The surface this binder covers is made of loops, parts of helices and a little β-strand, with exposed acidic side chains near an arginine, a histidine and some hydrophobic patches. It belongs to HisA1 from Ruegeria sp., or 1-(5-phosphoribosyl)-5-[(5-phosphoribosylamino)methylideneamino] imidazole-4-carboxamide isomerase 1. The binder is a 119-residue nanobody.

Target sequence: MMIYPTMELLDGRCVTLDKGNLDAPMIWHVDPVETAKGFAEAGAEWMHLTDFNALQGDSSNQDLVEELIRTAGLPIQLGGGIRSREQAEFWIEKGVGRVVIGTMAAYDPAAVAELAKYYPDQVVLAVDVWQGQVMTEGWRKSGAWTPEAFVKAFGNAPFAGILVTDIDSDMSDLDAQLGLISGLAEQAHSPVIASGVVRSKDDISRLKYLPNISGALVGRALFNKTITLEEAMETAQPNPEPVAEFL

Starting nanobody: EVQLVESGGGLVQPGGSLTLSCAASGFTVSSNYLAWYRQAPGKKRELVAGITQNGSTTYRDSVRGRFTISRDNAKNSVYLQMNSLRAEDTAVYYCVTHTQEGEMLFDYWGQGTLVTVSS

Numbering runs sequentially along each chain and follows no antibody scheme. Every structure and every judgment about binding here is predicted, and none is measured.

At the start, the nanobody's CDR1 and framework meet target D11 through Y33, Y37 and L47. CDR2 runs across target D31, P32, L64 and E67, and framework R64 forms a salt bridge with target D63. CDR3 lies along target M26 to H29 and reaches target R13. Each mutant is compared with its parent, the best design so far.

The first mutation is M104R in CDR3, where the methionine rests against target M26 and W28. Predicted affinity probably falls, and the parent is kept. R104 finds no stable partner, although some packing appears elsewhere. A likely explanation is that a charged guanidinium group substitutes poorly for methionine on a nonpolar patch.

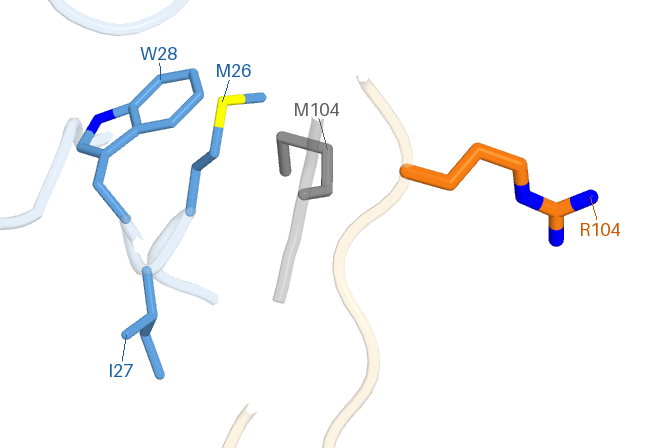
M104R beside target M26, I27 and W28, with the old side chain in gray, the new one in orange and target residues in blue. Throughout, dashed lines are the polar contacts of just the one model drawn; some don't hold up in repeat predictions, and the text doesn't count them.

H98S replaces a CDR3 histidine that only grazes target R13 and H29. The modelled interface improves, and this mutant becomes the parent. In this model S98 hydrogen-bonds to target R13. The hydroxyl may be easier to position among these polar neighbors than the imidazole ring is.

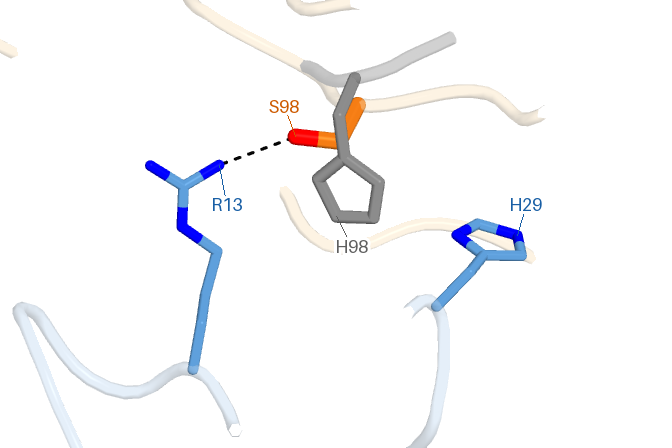
H98S with target R13 and H29.

Further along CDR3, Q100S shortens a glutamine that makes marginal contact with target H29. The calculation is indifferent, so Q100 stays. The serine packs against H29, and binder E103 picks up target W28, H29 and K225, while CDR2 loses contacts with target D31 and P32. Gains in one loop plausibly cancel losses in the other.

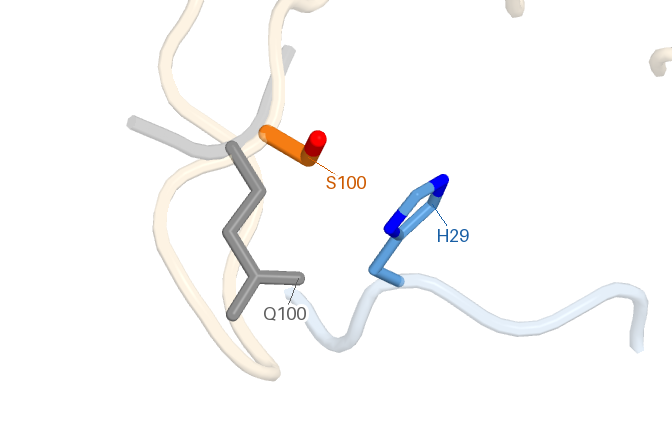
Q100S next to target H29.

In CDR2, Q53H changes a glutamine that lies against target D31. The mutation is predicted to be damaging and is dropped. Histidine still touches D31, but the backbone hydrogen bond from binder N54 to that aspartate disappears. Binder T52 also leaves target P32, and binder T58 shifts from target L64 to G12, S60 and N61. The stiffer ring seems to keep its own contact at its neighbors' expense.

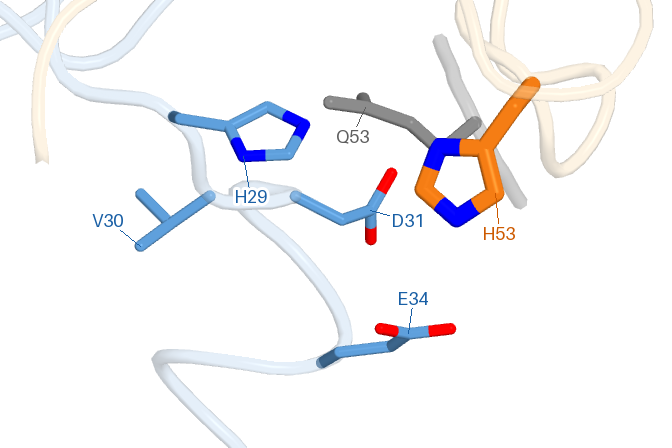
Q53H among target H29, V30, D31 and E34.

N54G removes the adjacent side chain. In the parent, this asparagine contacts target D31 and E34, hydrogen-bonding to E34 and, through its backbone, to D31. Predicted affinity rises sharply, and the mutation is carried forward alongside H98S. G54 retains only the backbone bond to D31, so the contacts alone do not explain the gain. Perhaps asparagine's particular geometry strains this turn, or its polar contacts fail to repay the cost of shedding water.

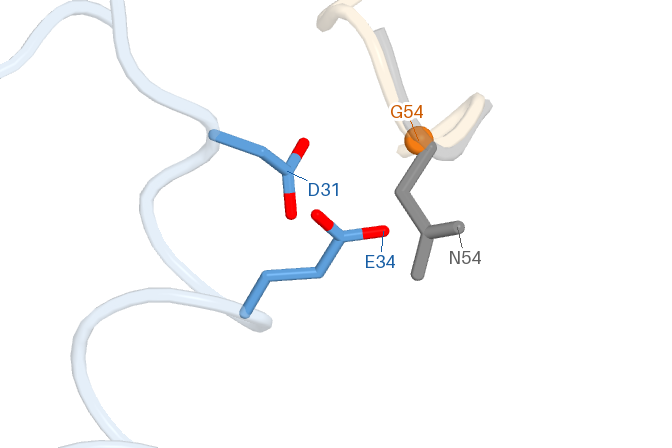
N54G with target D31 and E34.

The double mutant T58Q+D107T alters both a CDR2 threonine that sits on target L64 and a CDR3 aspartate that pairs with target R13. It is strongly disfavored by the calculation, and the parent stands. The nanobody cannot be placed reliably on the target, so there are no new contacts to read. Losing the salt bridge could be responsible, as could putting a longer polar side chain against leucine, and this mutant cannot separate the two.

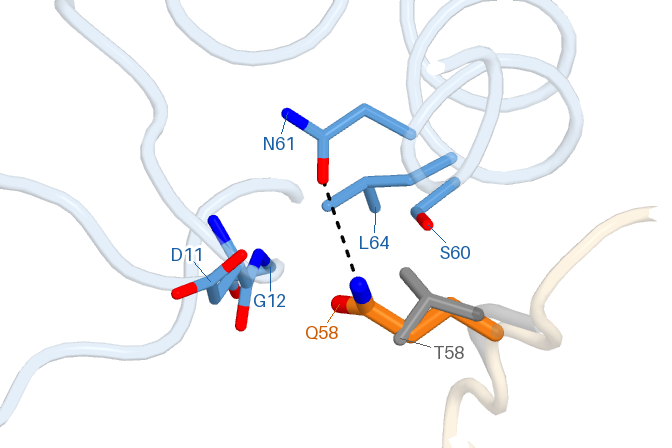
The T58Q mutation with target D11, G12, S60, N61 and L64.

L105V shortens a CDR3 leucine that lies along target I27 to H29 in the starting design but has no persistent contact in the current parent. The change is predicted to be tolerated, without benefit, and is not kept. V105 leans on target I27. Meanwhile, binder D61 gains a hydrogen bond to the backbone of target S59 but comes close to target D58, where repulsion between like charges may offset the gains.

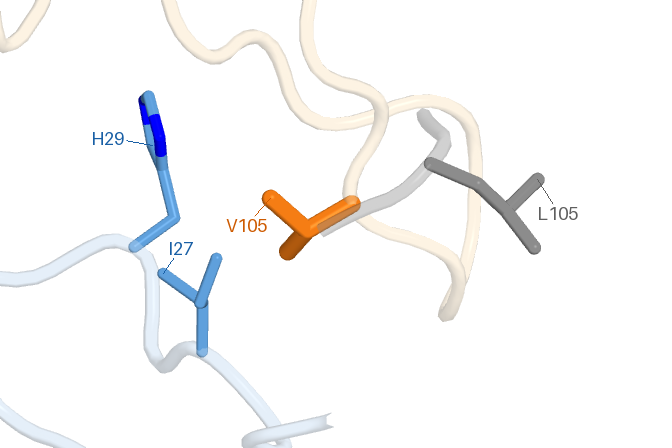
L105V near target I27 and H29, with the parent laid onto the new pose.

T58V+S98Y replaces the threonine on target L64 together with the serine, which in this parent only brushes target R13 and H29. Predicted affinity stays about level, and neither mutation is retained. V58 contacts target G12 and L64. Y98 hydrogen-bonds to target R13 and packs against I27, but the salt bridge from binder D107 to R13 is lost. This looks like an even exchange, though the separate effects of the two mutations are unknown.

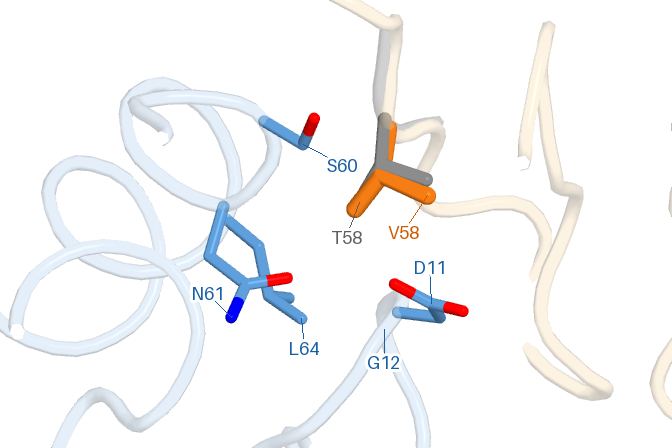
The T58V mutation with target D11, G12, S60, N61 and L64.

L105N puts an amide in place of the unengaged CDR3 leucine. The modelled interface neither improves nor deteriorates appreciably, leaving the parent in place. N105 hydrogen-bonds to the target backbone at P25 and I27 and touches M26 and I27, while binder Q100 also engages this loop. The salt bridge between binder D107 and target R13 is again absent, which may cancel the benefit.

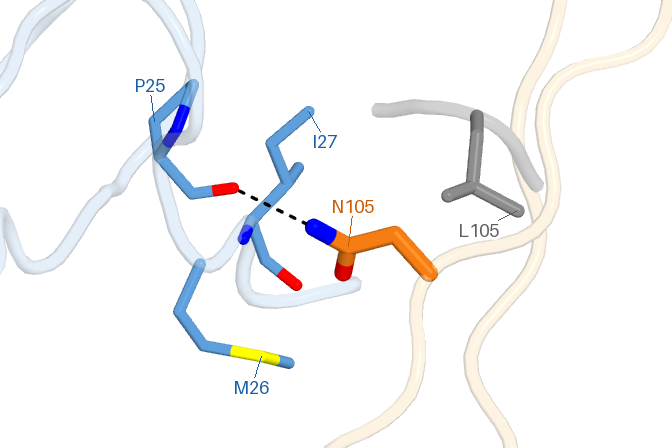
L105N near target P25, M26 and I27, with the parent superimposed on the new pose.

S98F+G102L enlarges two CDR3 residues with only glancing contacts, the serine near target R13 and H29 and the glycine near target M26 and I27. Predicted affinity falls steeply, and both mutations are discarded. No trustworthy model of the complex emerges. Phenylalanine lacks the hydroxyl that serine and tyrosine can offer R13, and leucine may forbid a loop shape that glycine allows, but either explanation is conjecture.

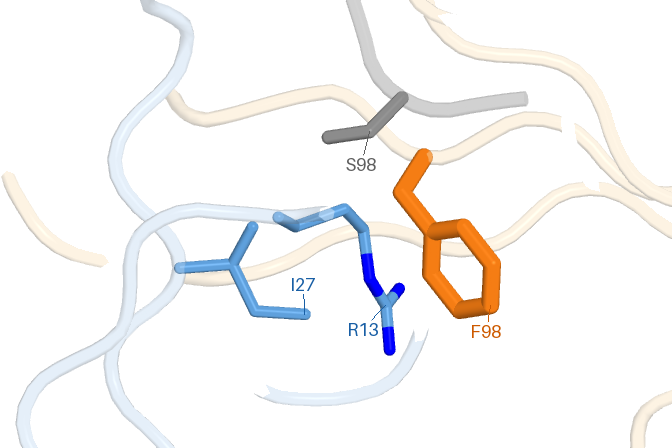
The S98F mutation with target R13 and I27.

L105T exchanges the CDR3 leucine, still without a regular partner, for a small β-branched residue. This is predicted to be slightly advantageous, and the mutant becomes the parent. T105 both packs against target I27 and hydrogen-bonds to its backbone, and binder Q100 settles against target H29. Threonine may succeed by adding a polar bond to valine-like packing, without the loss of the salt bridge seen with asparagine.

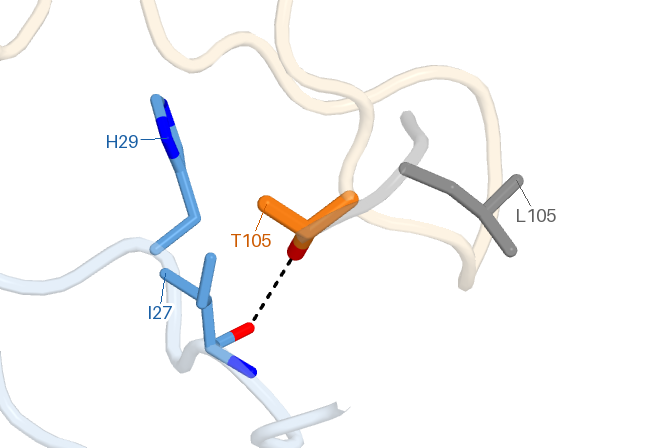
L105T near target I27 and H29, with the previous parent overlaid on the new pose.

G54Q adds a side chain to the CDR2 glycine, whose contact is a backbone hydrogen bond to target D31. Predicted affinity is essentially unchanged, so glycine remains. Q54 preserves that bond and lies against target D31 and E34. Among other gains, binder E103 forms a salt bridge with target K225. The position evidently has room for a side chain, so small size alone is unlikely to explain glycine's earlier advantage.

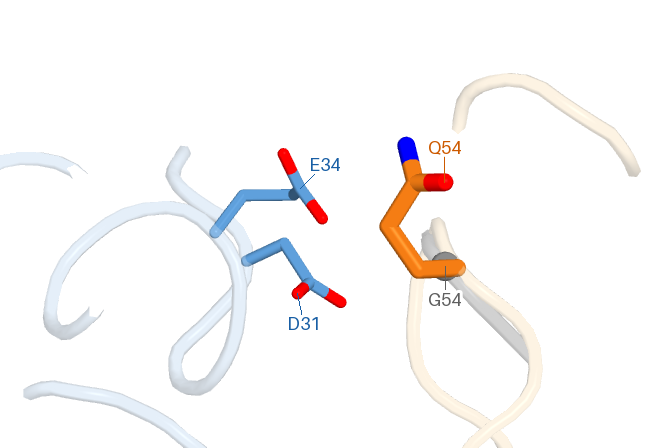
G54Q with target D31 and E34.

D107Q removes the charge from the CDR3 aspartate that forms the salt bridge with target R13. The modelled interface deteriorates, and the aspartate is kept. Q107 hydrogen-bonds to R13 and touches target I27, and binder Y37 and S98 also bond to the arginine. Neutral hydrogen bonds apparently do not make up for a negative charge at this position.

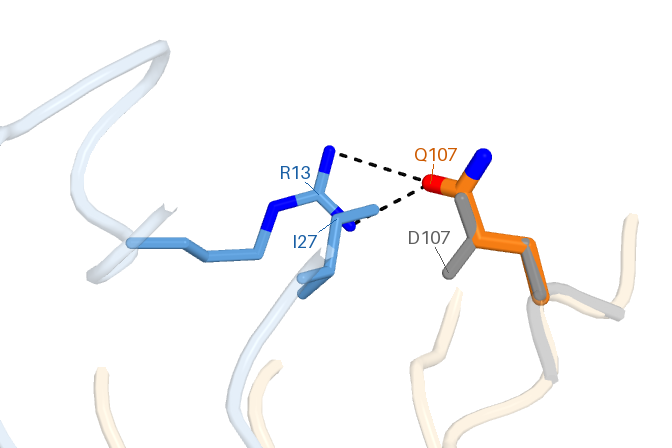
D107Q with target R13 and I27.

G54N restores the original asparagine in place of the glycine whose backbone bonds to target D31. The reversion is disfavored by the calculation and is not adopted. N54 keeps the backbone bond and adds packing and hydrogen bonds with target D31 and E34, so the contacts again fail to account for the ranking. Since glutamine is tolerated, the penalty may come from holding an amide so close to the backbone of this turn.

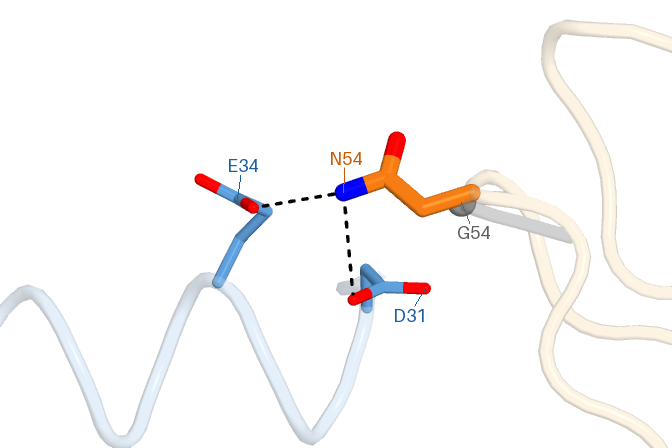
G54N with target D31 and E34.

The best design of the series is H98S+N54G+L105T. Its predicted affinity is far above that of the start, and its interface is modelled with confidence.

Final nanobody: EVQLVESGGGLVQPGGSLTLSCAASGFTVSSNYLAWYRQAPGKKRELVAGITQGGSTTYRDSVRGRFTISRDNAKNSVYLQMNSLRAEDTAVYYCVTSTQEGEMTFDYWGQGTLVTVSS

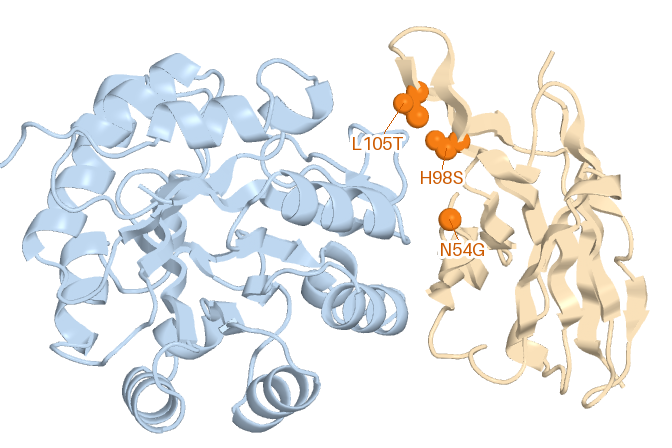
The whole final complex, with the target in pale blue, the binder in pale orange and the side chains that differ from the start as orange spheres.

Against this target, the predictions favor a binder that holds target D11 with Y33, Y37 and L47, target E67 with S56, and target D63 with R64, although none of these binder positions is varied here. In CDR2 they favor T52, Q53 and the backbone of residue 54 gathered around target D31. Glycine or glutamine suits position 54, while asparagine there and histidine at 53 are best avoided. Position 58 covers target L64 with threonine, and valine appears acceptable, on the evidence of a double mutant.

In CDR3, the predictions favor aspartate at 107 opposite target R13 and, by a small margin, threonine at 105 against target I27. They prefer serine to histidine at 98, though its bond to target R13 comes and goes, and in the final model its backbone bonds to target H29 instead. Methionine is probably better than arginine at 104. The combinations most clearly to avoid are T58Q+D107T and S98F+G102L, and extra contacts tend to bring no predicted gain when they displace the existing ones at target D31 or R13.